Shaping a minibinder against an ester cyclase

The target is an ester cyclase from Actinomycetes, or possibly one domain of it. Its binding site combines a short strand with exposed backbone, a hydrophobic patch on the adjoining helix, and several loops.

Target sequence: MTDDHAVEQANAEITRRWFTGGWTTDPDMADDVFSPQFRTNGLLVGVRGPLETVRRRLAAFPDLETEIEDLISAADKVVVRVRWTGTQTGDYSGVPAGGKRVEVRVMSIWRFAEGKVVDNWTIQDQFSLLQQTGYLSQDLTTAQGRRYAAAD

Starting minibinder, 75 residues: MSKIEEFAKELSKAAKILTGEDLEDFLIEFFGYAKLMGWDLDEAIKLLVKYVDLSEEEKKELKDKLNEIKDKYFN

Folding the sequences together gives this model.
Amino acid sequence: MTDDHAVEQANAEITRRWFTGGWTTDPDMADDVFSPQFRTNGLLVGVRGPLETVRRRLAAFPDLETEIEDLISAADKVVVRVRWTGTQTGDYSGVPAGGKRVEVRVMSIWRFAEGKVVDNWTIQDQFSLLQQTGYLSQDLTTAQGRRYAAAD
Amino acid sequence: MSKIEEFAKELSKAAKILTGEDLEDFLIEFFGYAKLMGWDLDEAIKLLVKYVDLSEEEKKELKDKLNEIKDKYFN
Repeated sequence: MTDDHAVEQANAEITRRWFTGGWTTDPDMADDVFSPQFRTNGLLVGVRGPLETVRRRLAAFPDLETEIEDLISAADKVVVRVRWTGTQTGDYSGVPAGGKRVEVRVMSIWRFAEGKVVDNWTIQDQFSLLQQTGYLSQDLTTAQGRRYAAAD
Repeated sequence: MSKIEEFAKELSKAAKILTGEDLEDFLIEFFGYAKLMGWDLDEAIKLLVKYVDLSEEEKKELKDKLNEIKDKYFN
């Protein structure tokens, strides 16, 4: 009989190991962490999906750092609030490198089955990312814009 | 140019280049901000599609995605 807390702790440890960059020194880590049937936001991407995501970020932001700001492990799920940072020296998502430092927040819910991640429900703060790179103006999508609308 | 029009024109730059999950996250934020500002969401869609530098076929696909996101998260 597996202790529920032990399973929750194991899932949390897997999550921490992934987000602290274990994949950079362990080429097989993605296969250990993610199911071949892994889905992100309902889309089947397998173990290649998460690898492509982090490699794309690292290529554009070679000084990429990721920090877990909050982690909740309960039953078969881990919820994370993650912040990643980097200086954009490569092109990213069609945005030319401008040398800007970014700080981006992501919320994710990982569902585990038999010690592997099988589902990821996730959202990234795209407005903030694009504004910080300089691709989008801050005037119309910031706290300044919300303050302006409230004053009207 | 109205504030909703300025907003839609600026954000059309991102709608041109984003795809997949990045686009979906962006469009959710687009609607969230429009709703916070008290703007009509259908007008916001019309203006975003008006200003995006895409072919007419691509604009139709974007408009369909916009309506899908609106119906899923903002009805």

The binder meets this site with its first two helices. Each mutant is compared with the parent sequence, meaning the best design up to that point. All structures and outcomes here are computed from models of the interface, not measured.

Q: Binder E29, in helix 2, hydrogen-bonds to the backbone of target Q126 and F127 and lies close to the similarly charged D125. What does E29I do?

A: Predicted binding is reduced, and the mutant has no reliable placement on the target. Isoleucine removes the charge but cannot make side-chain hydrogen bonds, which probably matter here.

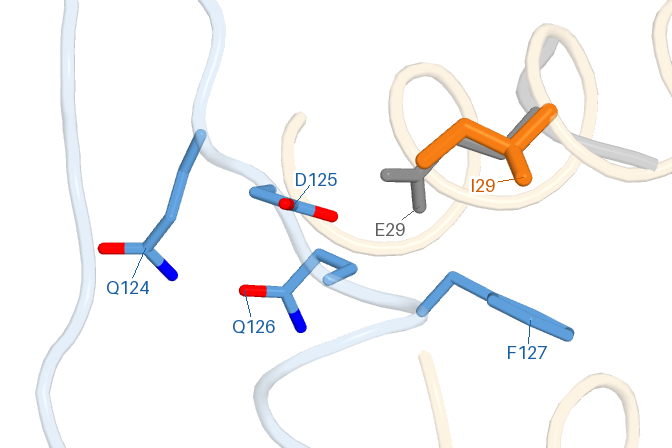
E29I beside target D125, Q126 and F127, with the old side chain gray, the new one orange and target residues blue. These views use one predicted model apiece and draw its polar contacts as dashes; the text counts only contacts that most of the models share.

Q: What if E29K puts a positive charge beside target D125 instead?

A: The modelled interaction gets weaker, with no dependable bound arrangement. Despite its complementary charge, lysine cannot accept hydrogen bonds from the target backbone, a likely drawback.

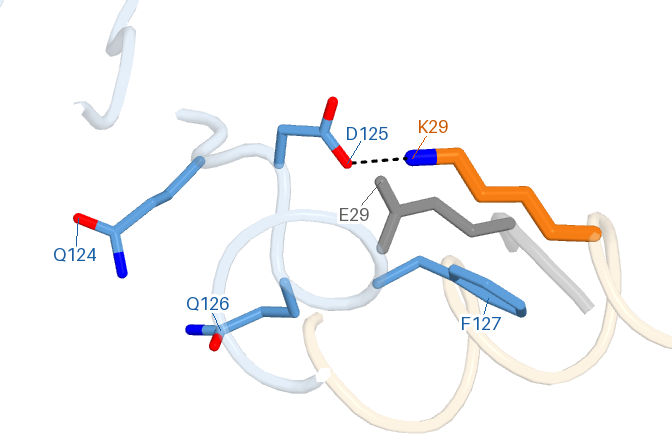
E29K with target D125, Q126 and F127.

Q: Binder I17, in helix 1, rests against target G94, V95 and Y135. How does I17Q fare?

A: It reduces predicted binding and leaves the binder's position uncertain. A polar amide is probably a poor match for this largely nonpolar spot.

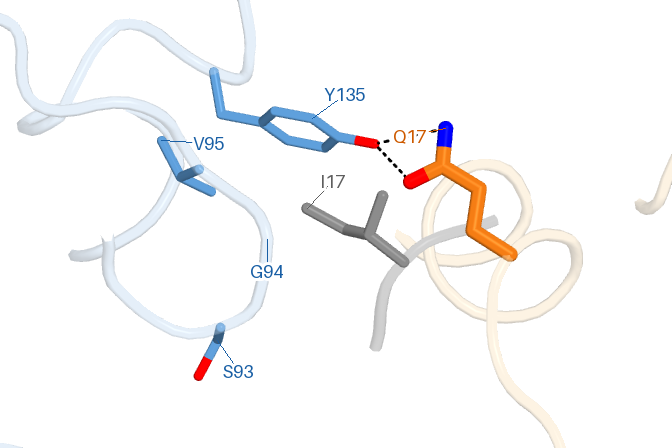
I17Q near target G94, V95 and Y135.

Q: How does I17M, which keeps that same position hydrophobic, compare?

A: Again the modelled interaction is weaker, without a trustworthy pose. The two mutants suggest that isoleucine's branched shape matters along with its hydrophobicity.

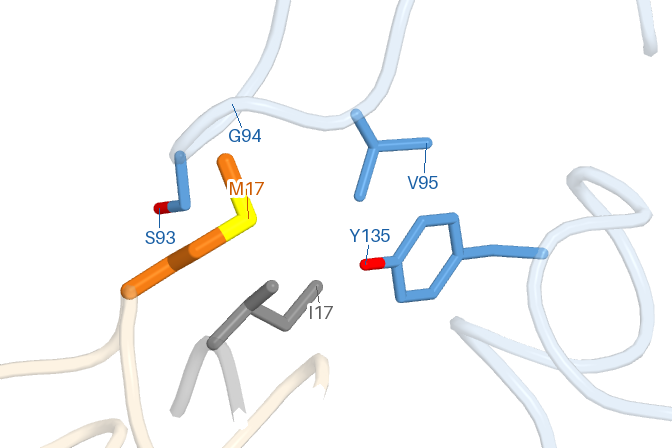
I17M near target G94, V95 and Y135.

Q: What happens when E29Q replaces the binder's acid beside target D125, Q126 and F127 with an amide?

A: Predicted binding is improved, and this mutant becomes the parent sequence. Q29 keeps the backbone hydrogen bonds and adds one to D125, so it probably trades repulsion for attraction. Elsewhere, binder M37 reaches target Q144, while binder D22 loses its hydrogen bond to target Q126.

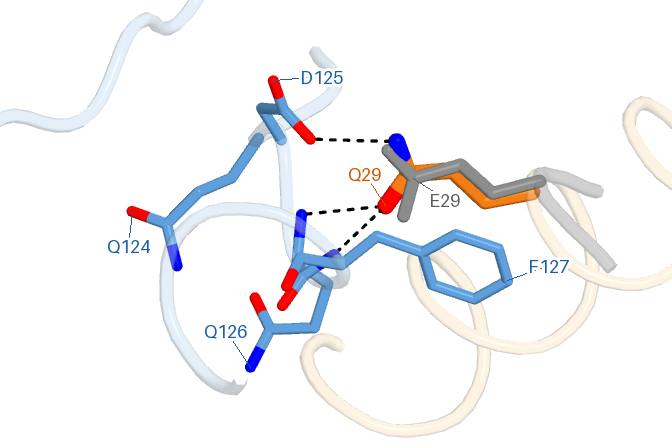
E29Q with target D125, Q126 and F127.

Q: Binder L36, in helix 2, touches target R146 in the starting design but has no consistent partner in the parent sequence. What does L36M change?

A: Predicted binding is essentially unchanged, so leucine stays. Methionine finds no lasting contact either. The bond from binder D22 to target Q126 returns, and binder M37 leaves target Q144.

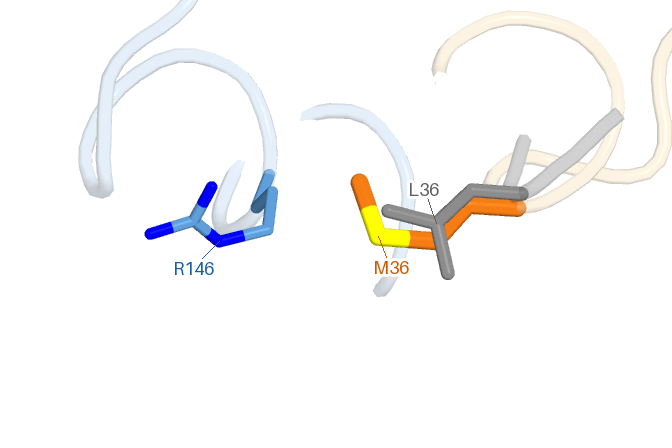
L36M and target R146.

Q: Binder F26, in helix 2, sits against target Q126, F127 and L130. What follows from F26T?

A: The modelled interaction gets much weaker, and no convincing complex emerges. Threonine is probably too small and polar to cover the hydrophobic patch as the ring does.

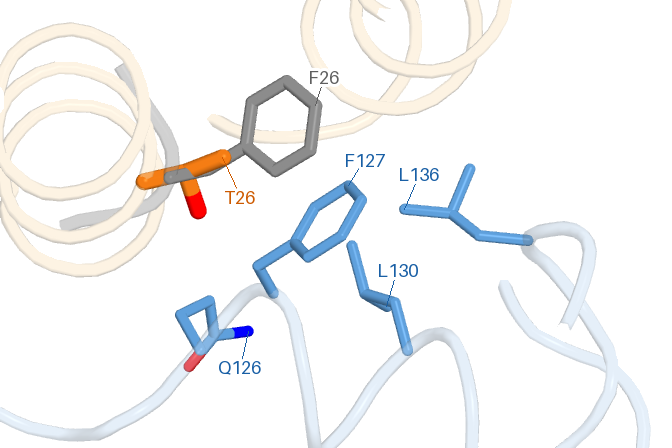
F26T among target Q126, F127 and L130.

Q: Binder L18, in the loop between the two helices, only grazes target S93, Q126 and L130. What is the effect of L18G?

A: Predicted binding is reduced, and the binder cannot be placed with confidence. Such light contacts hardly explain this, though glycine may loosen the loop that positions the helices.

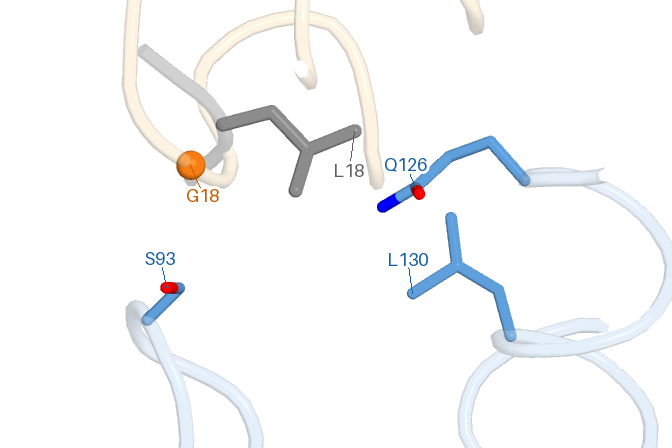
L18G near target S93, Q126 and L130.

Q: Binder E24, in helix 2, makes no persistent contact with the target. How does E24R turn out?

A: Predicted binding is greatly improved, and E24R joins E29Q in the parent sequence. R24 lies against target N41, suggesting that its longer reach extends the interface. Binder E21 also shifts its hydrogen bonding from target T40 to N41, and binder D22 regains its bond to target Q126.

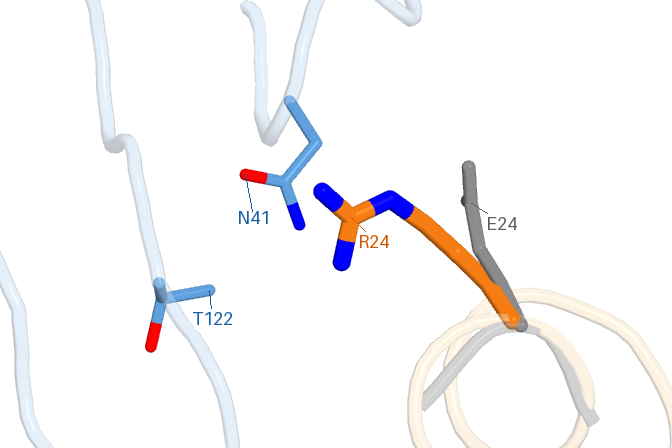
E24R with target N41 and T122.

Q: Binder D22, in helix 2, forms a salt bridge with target R56 and hydrogen bonds with S93 and Q126. What does D22H do?

A: It makes the modelled interaction far weaker. Histidine touches target Y92 and Q126 and still bonds to S93, but the salt bridge and the Q126 hydrogen bond disappear. Losing the charge pair is probably the main cost.

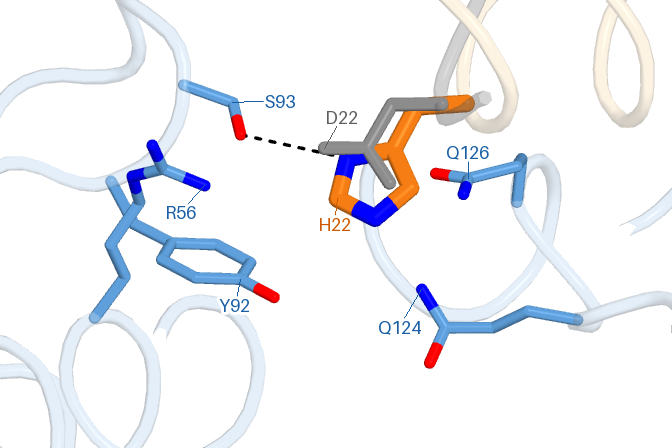
D22H among target R56, Y92, S93 and Q126.

Q: Binder K13, in helix 1, lies along target Y135 and hydrogen-bonds to it through both backbone and side chain. What about K13M?

A: Predicted binding is reduced. Methionine keeps the packing and the bond from its own backbone, but its side chain cannot bond to the backbone of Y135. That loss, perhaps with repulsion between binder K3 and target R147, seems to outweigh new contacts by binder R24 and D25.

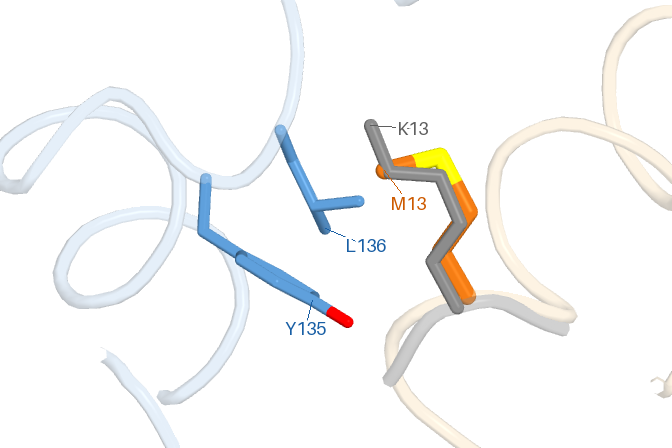
K13M beside target Y135 and L136.

Q: Binder A14, in helix 1, nestles against target L136. How does the complex respond to A14T?

A: The modelled interaction becomes much weaker, with no well-defined pose. The fit here may be too close for a larger, branched side chain.

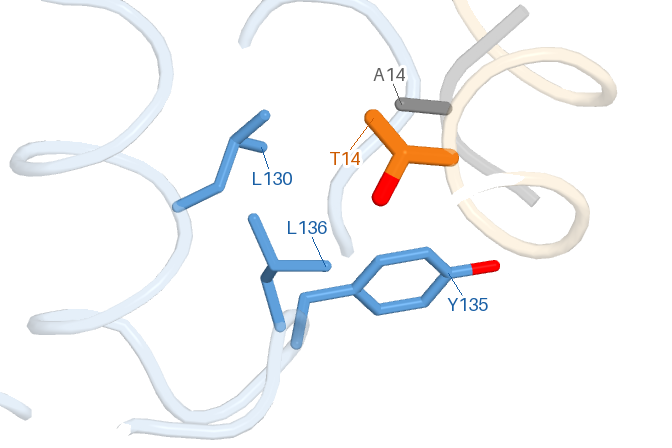
A14T near target L130, Y135 and L136.

Q: The binder's loop residue L18 now just brushes target S93 and L130. What comes of L18M?

A: Predicted binding is reduced, even though methionine settles against L130. The contacts do not account for this; together with L18G, it hints that leucine helps shape the loop.

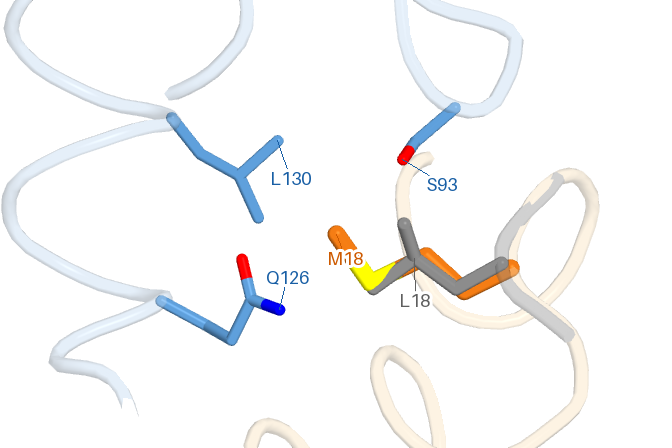
L18M near target S93, Q126 and L130.

Q: Binder E10, in helix 1, touches target L136 and hydrogen-bonds to the backbone of S137. What does the charge reversal E10R bring?

A: Predicted binding is sharply reduced. Arginine forms a salt bridge with target D139, touches L140 and bonds to S137, but the backbone bond and L136 contact are gone, as is the bond from binder D22 to target Q126. The original contacts appear to be worth more than their replacements.

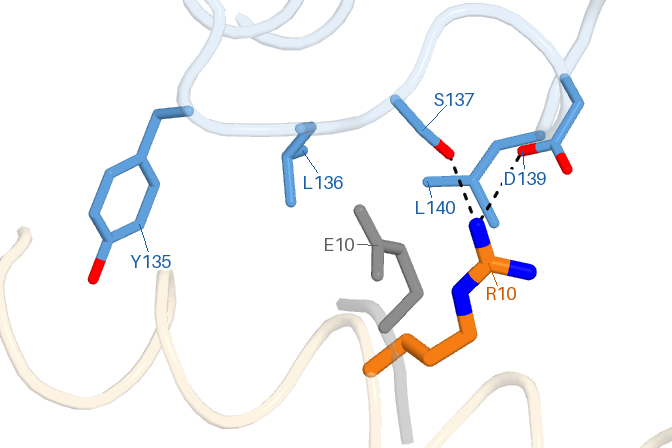
E10R with target L136, S137, D139 and L140.

Q: In the current parent sequence, binder L36 leans on target Y148. How does L36E fare?

A: The modelled interaction gets stronger, and the mutation is carried forward. E36 only skims target Q144, while binder R24 gains a hydrogen bond to target N41. An acid may suit the neighborhood of target R146 and R147, but no salt bridge appears, so the cause is uncertain.

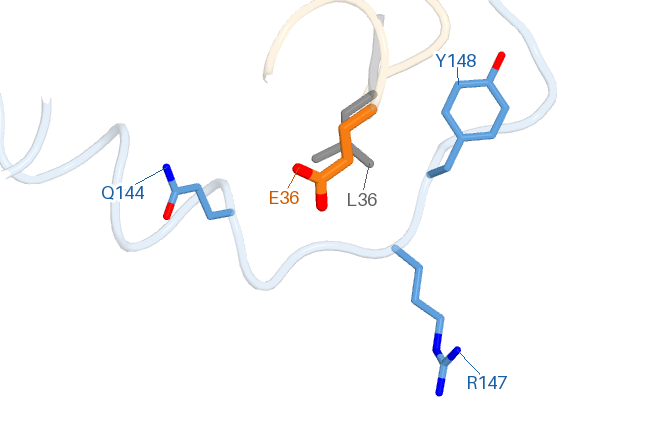
L36E near target Q144, R147 and Y148.

Q: Binder Q29 hydrogen-bonds to target D125 and to the backbone of Q126 and F127. What happens with Q29D?

A: Predicted binding is greatly reduced. Of those bonds, aspartate keeps only the one to F127, and it puts negative charge back beside D125. Repulsion and shorter reach probably both contribute. Binder F26 also loses contact with target F127, and binder R24 its bond to target N41.

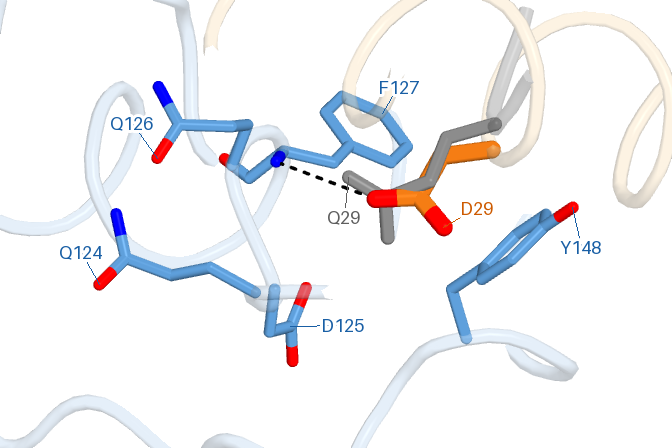
Q29D with target D125, Q126 and F127.

Q: Binder L11, in helix 1, fits among target F127, L136 and L140. What does L11W do?

A: The modelled interaction gets weaker. Tryptophan touches only F127, so it may be too bulky to sit as leucine does. Binder F26 picks up target L136, but binder R24 loses its bond to target N41.

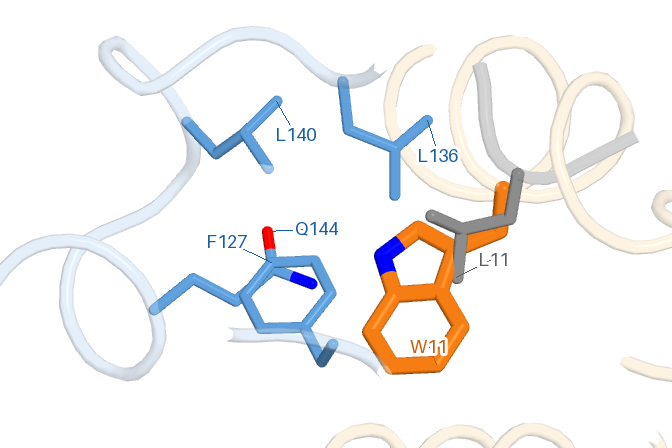
L11W among target F127, L136 and L140.

Q: What if binder K13, with its packing and hydrogen bonds to target Y135, undergoes K13H?

A: Predicted binding is reduced. Only the bond from the binder's backbone to Y135 survives; binder A14 also parts from target L136, and binder R24 no longer bonds to target N41. With K13M, this suggests that both lysine's length and its amino tip count.

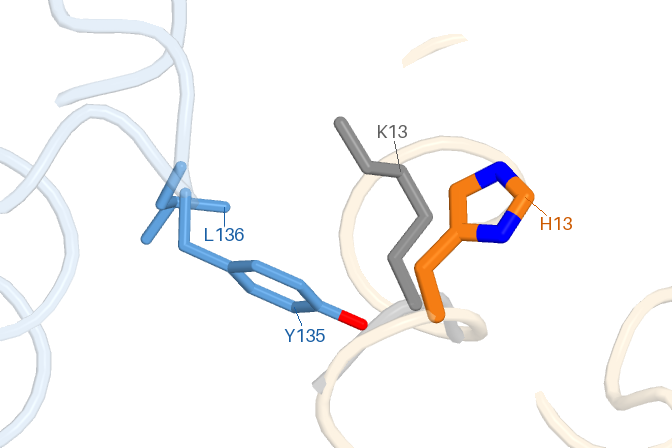
K13H beside target Y135 and L136.

The best design carries E24R, E29Q and L36E, and its predicted binding is greatly improved over the start, with a confidently modelled interface.

Final sequence: MSKIEEFAKELSKAAKILTGEDLRDFLIQFFGYAKEMGWDLDEAIKLLVKYVDLSEEEKKELKDKLNEIKDKYFN

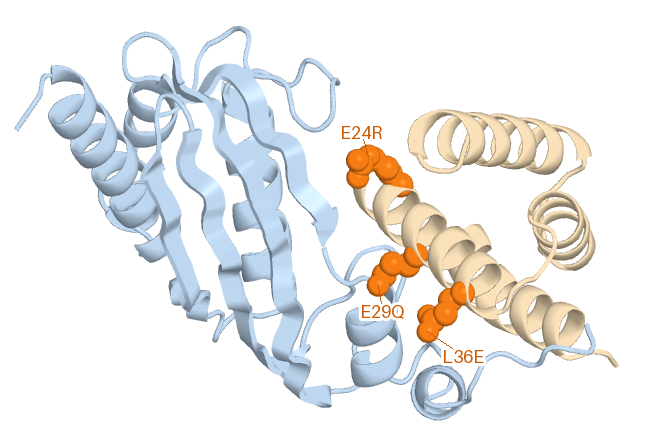
The final complex, with the target pale blue, the binder pale orange and the side chains from E24R, E29Q and L36E as orange spheres.

The predictions favor a closely fitted hydrophobic center: an aromatic ring at binder position 26 over target F127 and L130, leucine at 11 and a small alanine at 14 against target L136, and isoleucine at 17 against target V95 and Y135. Leucine is also preferred at binder loop position 18.

Around that center, they favor precisely placed polar groups. Binder Q29 supplies a neutral amide for target D125 and the adjacent backbone, binder D22 an acid for target R56, and binder R24 a long hydrogen-bond donor for target N41 and the T122 backbone. Binder E10, K13 and D25 bond to the target backbone at S137, Y135 and Q124, respectively. At the edge, glutamate is favored at binder position 36, for unclear reasons.

The models argue against an acid beside target D125, extra bulk at binder positions 11 and 14, a small polar residue at 26, and giving up the backbone hydrogen bonds or the salt bridge to target R56, even in exchange for new contacts.